# Nanobody mutations against a fasciclin-like repeat protein

The target was a Flavobacteriaceae secreted and surface protein containing fasciclin-like repeats.

Target sequence: MKIKNYVGVAFTAVALFIGQATFAQYDKAEKTIVETAIATEDLSTLVAAVKAADLVDALSSEGPFTVFAPTNTAFEALPEGTVTTLLKPENKSALAGILTYHVVSGDVKAADVLQLIENGNATVETLAGGTLTFWTKDGKAYVQDENENSAEIIMPNVATSNGTVHVINSVLLPKK

Starting nanobody, numbered sequentially along the chain: EVQLVESGGGLVQAGGSLRLSCVASGITRPMVYMAWYRQPPGNERDWVATIFGSVTVYADSVKGRFTVSRDNAKNTLYLQMNSLEPEDTATYYCWDQRNQIWGQGTLVTVSS

Structure prediction before any mutation:
């Protein structure tokens, strides 16, 4: 596998976004993943889901964790009524499964994603046991779920005190 | 130095039950994120269940039959396996996220 082609393309676009995230790292992150999400208006649906699944305390622990955080618009793209249904108490187990599918152990930055692609092993396992597969095109980075649907990483490398957040434009779903 | 030691495996008839234990030693802080995996003979390691804080998540193949629990006072993770089927035959491993370590495994054999 030729490493240079993937590294050059992905890092160029990710490096531009990393330049924006570098300011957060320079200021030394004081907020956890959950506190960062709470402070971010476009992640309010994710925050509601995390609270409904009783994941606040676990995601506030030492980590490190990497979270692929769907925007409110990403949740709105789900079939009508999906979010409302998942937030019902009787669906807490299903919600927890979806949310933990967005979490990876360790601190996976955009540079690590490009290295995984370069090494020919662009697949990582999530907390829910399913896998995510990374790929790049035209200077953009994507994460693909087990249903072969991909989300674009629209804001990579958001630094937190207990891990990294990558903001994505679609909800990732494990295979049924 | 952190170590994980699984126990409780053995031979059991289909429909039977086993309880696996994973004892963690050398830890200095509570373990929040742990998991059970299994490797069937001649196959790849498959995820079974995760415990993450108070939340548990299960593979579809074991949901309703297996239960993960944890005793933080004993630093022990449990896997209660009920209604065992021959397809559950595997070496079972526990995994700890903080230290990125595996136990040695415990063999479960489910006979027809």
């Amino acid at each position: 596998m030729k490493i240079k082609n993937y590294v050059g393309v992905a890092f160029t676009a990710v490096a531009l976004f990393i330049g924006q995230a570098t300011f957060a790292q320079y200021d030394k992150a004081e907020k956890t993943i959950v506190e960062t999400a709470i402070a971010t208006e476009d992640l309010s649906t994710l925050v509601a889901a995390v609270k409904a699944a009783d994941l606040v305390d676990a995601l506030s622990s030492e980590g490190p964790f990497t979270v692929f955080a769907p925007t409110n618009t990403a949740f709105e793209a789900l079939p009508e009524g999906t979010v409302t249904t998942l937030l019902k108490p009787e669906n807490k187990s299903a919600l927890a499964g979806i949310l933990t599918y967005h979490v990876v152990s360790g601190d996976v930055k955009a540079a690590d994603v490009l290295q995984l692609i370069e090494n020919g092993n662009a697949t990582v396992e999530t907390l829910a046991g399913g896998t995510l597969t990374f790929w790049t095109k035209d200077g953009k980075a994507y994460v693909q779920d087990e249903n072969e649907n991909s989300a674009e990483i629209i804001m990579p490398n958001v630094a937190t005190s207990n891990g990294t957040v990558h903001v994505i434009n679609s909800v990732l779903l494990p295979k049924k | 130095e952190v170590q994980l030691v699984e126990s409780g495996g053995g031979l059991v008839q289909a429909g039977g039950s086993l309880r696996l234990s994973c004892v963690a030693s050398g830890i200095t802080r509570p373990m929040v994120y742990m998991a059970w995996y299994r490797q069937p003979p001649g196959n790849e390691r498959d995820w079974v269940a995760t415990i993450f804080g108070s939340v548990t998540v299960y593979a579809d193949s074991v949901k309703g039959r297996f239960t993960v629990s944890r005793d933080n006072a004993k630093n022990t993770l449990y896997l209660q396996m009920n209604s065992l089927e021959p397809e559950d035959t595997a070496t079972y491993y526990c995994w700890d996220q903080r230290n990125q370590i595996w136990g040695q495994g415990t063999l479960v054999t489910v006979s027809s």

All structures and mutational effects described here came from calculation rather than experiment.

## The CDR1 and CDR3 loops

The first mutant was M31L/Q100R, written from here on in the form M31->L/Q100->R. Binder M31 in CDR1 had no stable contact with the target, and Q100 in CDR3 only grazed target S105. The pair was predicted to be harmful and was dropped. No reliable binding pose emerged, and the effects of the two mutations could not be separated.

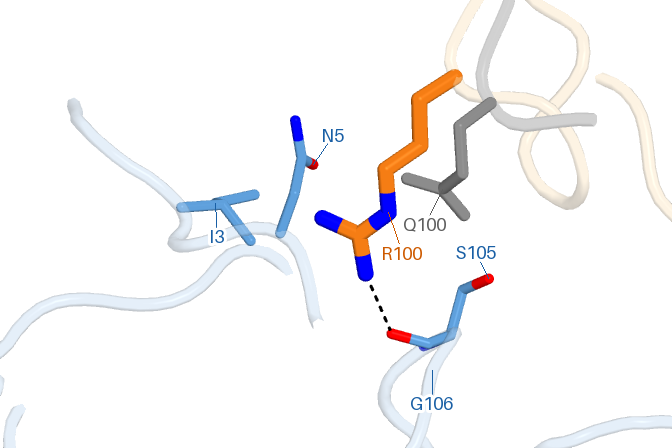
Q100->R near target S105 and G106, with the old side chain in gray, the new one in orange and target residues in blue. The close-ups each come from a single predicted structure, whose polar contacts are dashed; the text follows the consensus of the predictions, so the two can differ.

R29->V/Y33->L changed two CDR1 residues: R29 formed a salt bridge with target E62, and Y33 rested against target L127. This mutant was inferior to the starting design by the score and was not kept. Its placement on the target was uncertain, and either mutation could have been responsible.

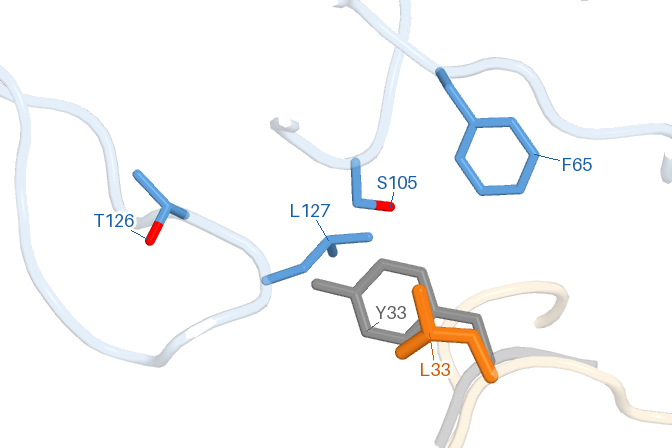
Y33->L among target F65, S105, T126 and L127.

## The hydrophobic patch and its edge

F52->T altered a CDR2 residue whose ring lay against target L55, A58 and L59 on a helix, and against target F65 and L127 nearby. The calculation disfavored it, so F52 stayed. The mutant could not be placed with confidence, but threonine was probably too short and polar to cover this hydrophobic patch.

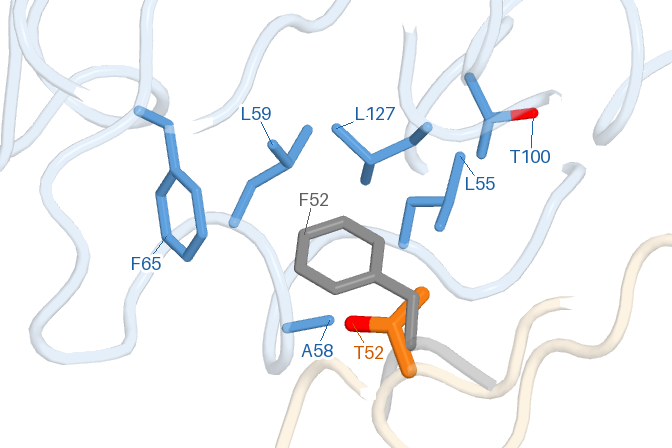
F52->T laid onto the earlier design's pose, with target L55, A58, L59, F65 and L127.

V32->I enlarged a CDR1 side chain that touched target A58 and S61. It was predicted to be harmless but no improvement, and valine was retained. The isoleucine's contacts were uncertain, leaving no structural explanation.

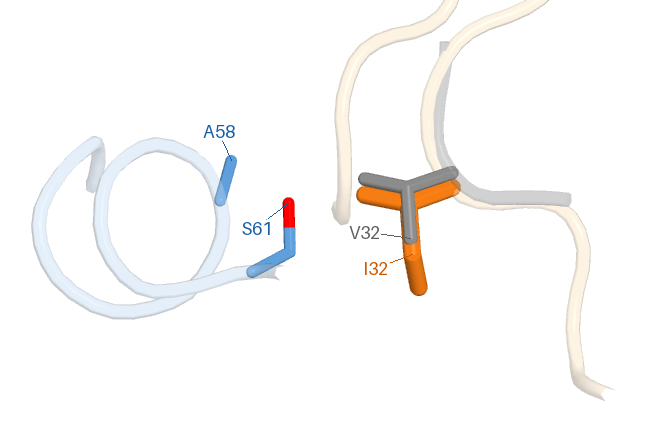
V32->I beside target A58 and S61.

## The surface around target F65 and S105

In M31->L/Q97->F, binder M31 had no lasting contact to lose, whereas Q97 in CDR3 hydrogen-bonded to target S105 and the backbone of target P64. The pair was predicted to be advantageous and became the best design so far. L31 made no steady contact either, while F97 packed against target S105 and L127 and used its own backbone to hydrogen-bond to S105. Binder V32 lost its contact with target A58, and binder Y33 its contact with target L127. The new aromatic packing was a plausible source of the gain, although neither mutation was tested alone.

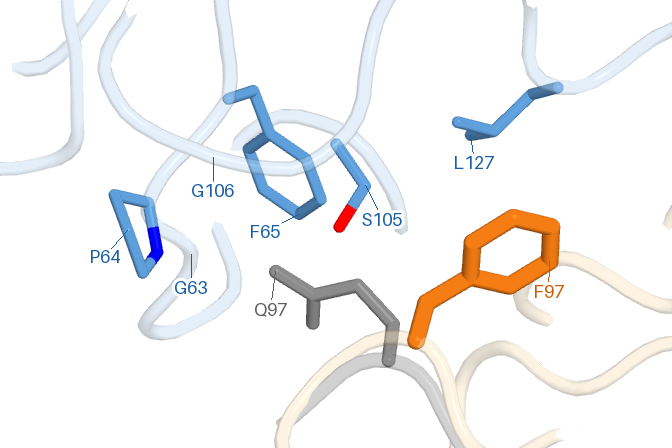
Q97->F among target P64, F65, S105 and L127.

Y33->F removed the hydroxyl from a tyrosine that now hydrogen-bonded to the backbone of target G63 and leaned on target F65. The mutation was expected to hurt and was discarded. No dependable pose was found, but a ring here may have needed the hydrogen bond to make up for its bulk.

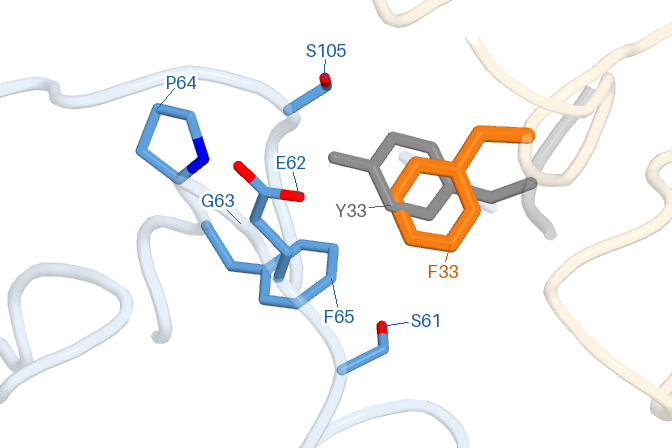
Y33->F near target G63, P64, F65 and S105.

F52->K put a lysine in place of the ring that still covered target L55, A58, L59, F65 and L127. It was predicted to be severely damaging, and F52 was kept. The model gave no clear pose. Losing the ring and burying a charge among nonpolar side chains would both likely be costly.

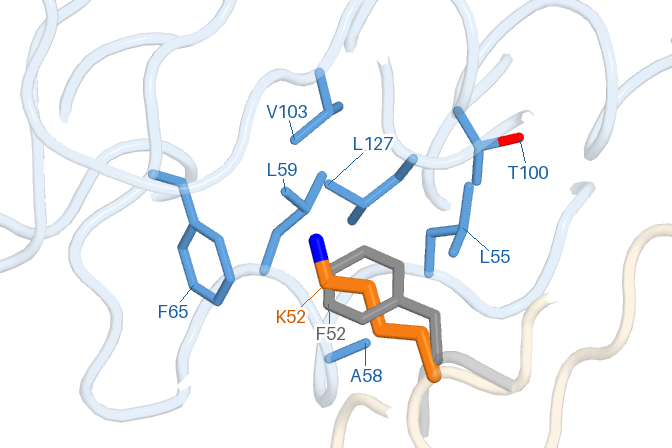
F52->K laid onto the earlier design's pose, with target L55, A58, L59, F65 and L127.

Y33->R replaced the tyrosine touching target G63 and F65 with a long, charged side chain. It was predicted to be tolerated, about level with the best design so far, and was not adopted. The nanobody took a different pose, with R33 against target A128, so the tie did not imply that arginine could do the tyrosine's job.

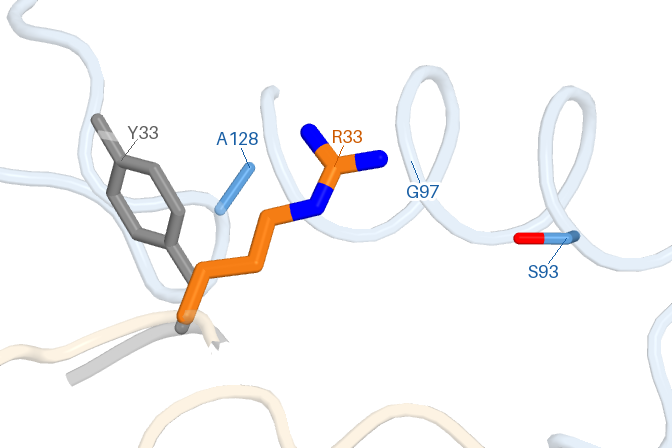
Y33->R with the old binder laid onto the new pose, near target S93, G97 and A128.

Q100->K added a positive charge at a CDR3 position that had no consistent target contact in this design. The calculation favored it, and it was carried forward with L31 and F97. K100 only brushed target S105, so direct contacts did not explain the gain.

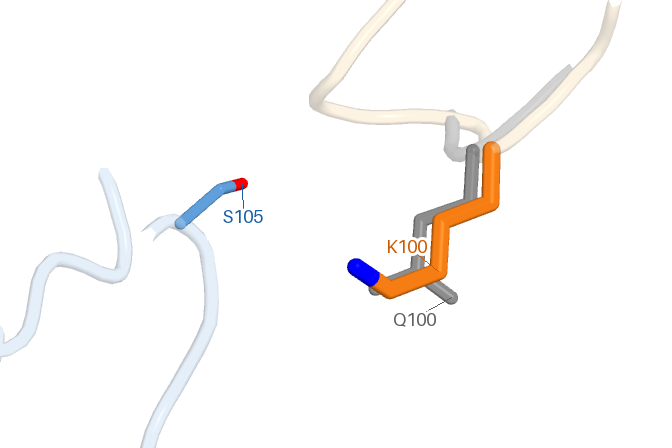
Q100->K beside target S105.

F52->T was then tried in this new background, where the phenylalanine again sat against target L55, A58, L59, F65 and L127. The mutant was far inferior by the score and was set aside. It again lacked a trustworthy pose, and the repeated loss suggested that the patch needed a large nonpolar partner.

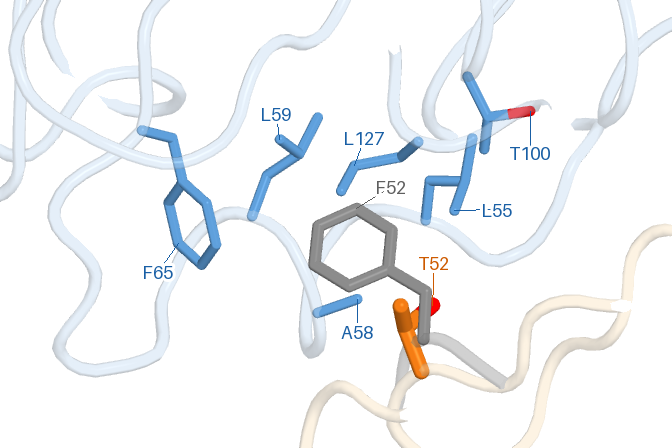
F52->T superimposed on the earlier design's pose, among target L55, L59, F65 and L127.

## CDR1 opposite target E62 and L127

R29->Y exchanged an arginine that both packed against target E62 and formed a salt bridge with it. The mutation was predicted to be helpful and joined the best design so far. Y29 had no persistent target contact, but binder Y33 regained its contact with target L127. A rearrangement of CDR1 may have been worth more than the salt bridge, since charge pairs often contribute little when water can compete for them.

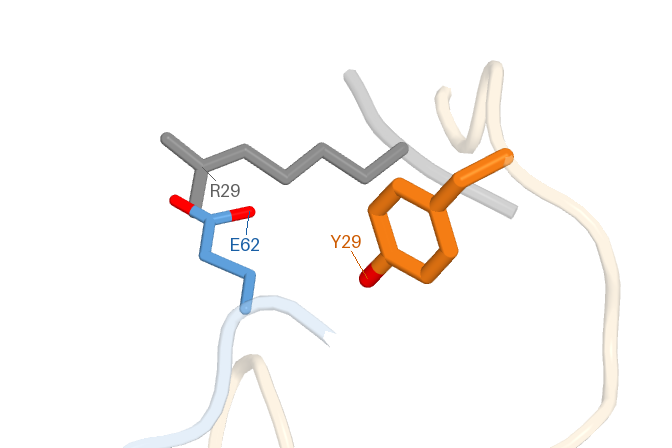
R29->Y beside target E62.

Y33->G removed a side chain that by then lay against target F65 and L127 and hydrogen-bonded to target S105. It was disfavored by the calculation and left behind. G33 made no stable contact, although binder V32 gained packing against target S61, the backbone of binder F97 gained a hydrogen bond to target S105, and binder K100 gained one to the S105 backbone. These apparently did not offset the lost packing at position 33 or the added flexibility of glycine.

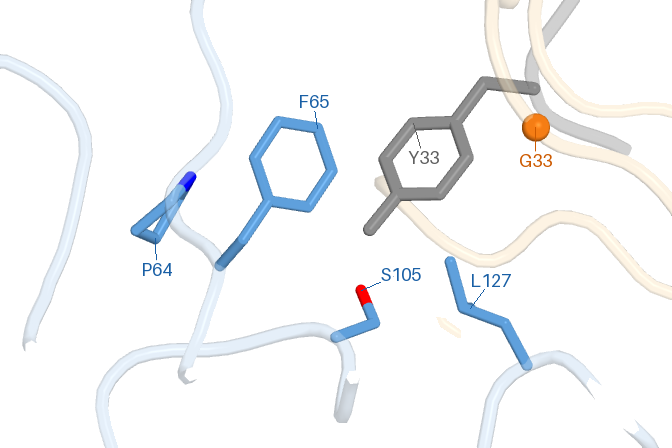
Y33->G among target P64, F65, S105 and L127.

Y33->A cut the same tyrosine, with its contacts to target F65, S105 and L127, back to a methyl group. This mutant was superior by the score and became the best design so far. A33 still touched target L127, binder V32 gained contact with target S61, and the backbone of binder F97 hydrogen-bonded to target S105, while binder Y37 lost its packing against target E125. Alanine probably let its neighbors settle much as glycine had, while keeping a nonpolar contact and a stiffer backbone.

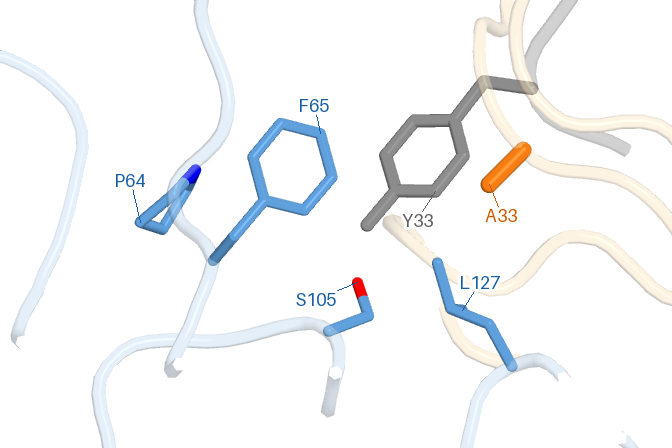
Y33->A among target P64, F65, S105 and L127.

## The CDR3 rim

K100->W placed a large aromatic side chain where lysine made only glancing contact with target S105. It was predicted to be very harmful, and lysine was retained. W100 touched S105 just as lightly, and binder Y37 recovered its packing against target E125, so the contacts did not account for the loss. Tryptophan may have been poorly suited to a site offering so little to bury it.

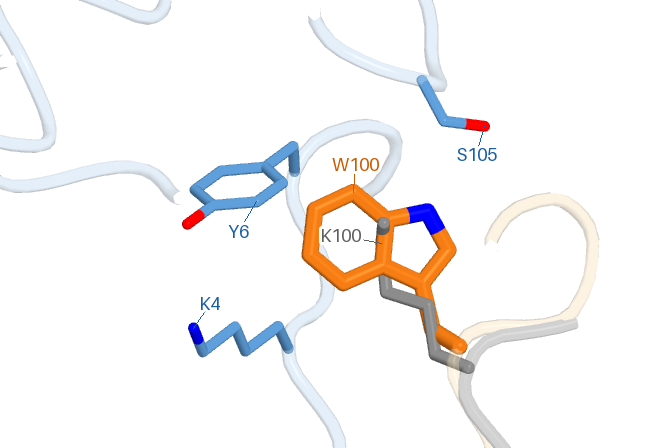
K100->W near target K4, Y6 and S105.

## CDR1 and CDR2 around target L127

A33->W/V57->S enlarged the CDR1 residue touching target L127 and put a small polar residue in place of the CDR2 valine lying against target A96 and G97. The calculation strongly disfavored the pair, and neither mutation was kept. The pose was unresolved. Crowding at binder position 33, lost nonpolar packing at position 57, or both could have been the cause.

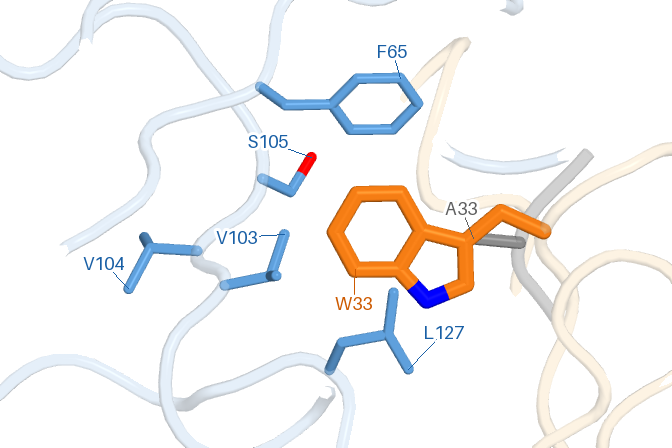
A33->W among target F65, V103, S105 and L127.

T50->W replaced a CDR2 threonine that packed against target L127 and hydrogen-bonded to its backbone. It was expected to hurt badly and was rejected. No convincing pose was obtained, but tryptophan was probably too large for the space and unable to reproduce the threonine's hydrogen bond.

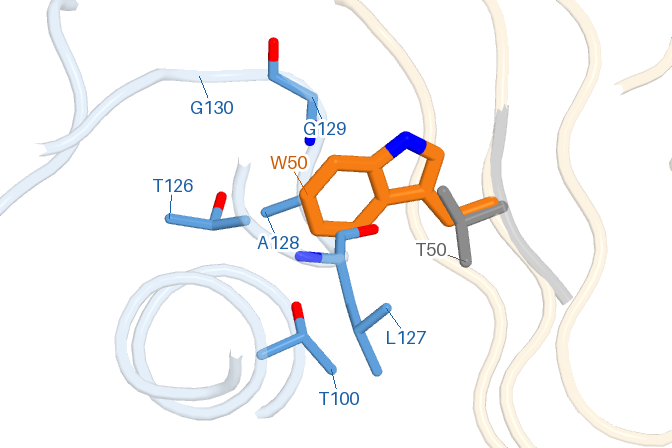
T50->W laid onto the earlier design's pose, with target T126, L127, A128 and G129.

## The whole interface

The best design overall was R29->Y/M31->L/Y33->A/Q97->F/Q100->K. It was far superior to the starting nanobody by the score, and its interface was predicted with confidence.

Final sequence: EVQLVESGGGLVQAGGSLRLSCVASGITYPLVAMAWYRQPPGNERDWVATIFGSVTVYADSVKGRFTVSRDNAKNTLYLQMNSLEPEDTATYYCWDFRNKIWGQGTLVTVSS

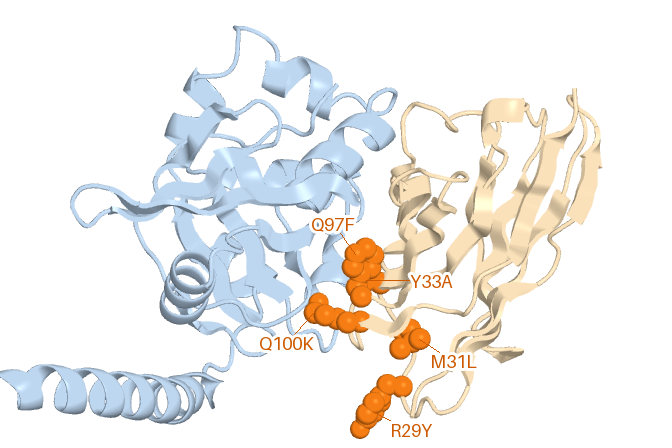
The final complex, with the target in pale blue, the binder in pale orange and the side chains that differ from the start as orange spheres.

The predictions favored a binder that covered the target's hydrophobic patch and surrounded target L127. Binder position 52 called for a large nonpolar side chain, with phenylalanine spanning target L55, A58, L59, F65 and L127. Position 50 suited a compact hydrogen-bonding residue, with threonine reaching the L127 backbone. Binder F97 added aromatic packing against target S105 and L127, though it was only introduced together with L31. At binder position 33, alanine did best, ahead of tyrosine and glycine.

Around this core, binder V32, V55 and V57 supplied small nonpolar contacts with target S61, D54 and L55, and A96 and G97, respectively. In the binder's framework, Y37 hydrogen-bonded to target E125 and W47 lay over target A128 and G129, but neither was varied. At the binder's rim, the calculation preferred lysine at 100 and tyrosine at 29, and the salt bridge to target E62 was dispensable.

The predictions argued against threonine or lysine at binder position 52, tryptophan at 50 or 100, and glycine or phenylalanine at 33, as well as tryptophan at 33 combined with serine at 57.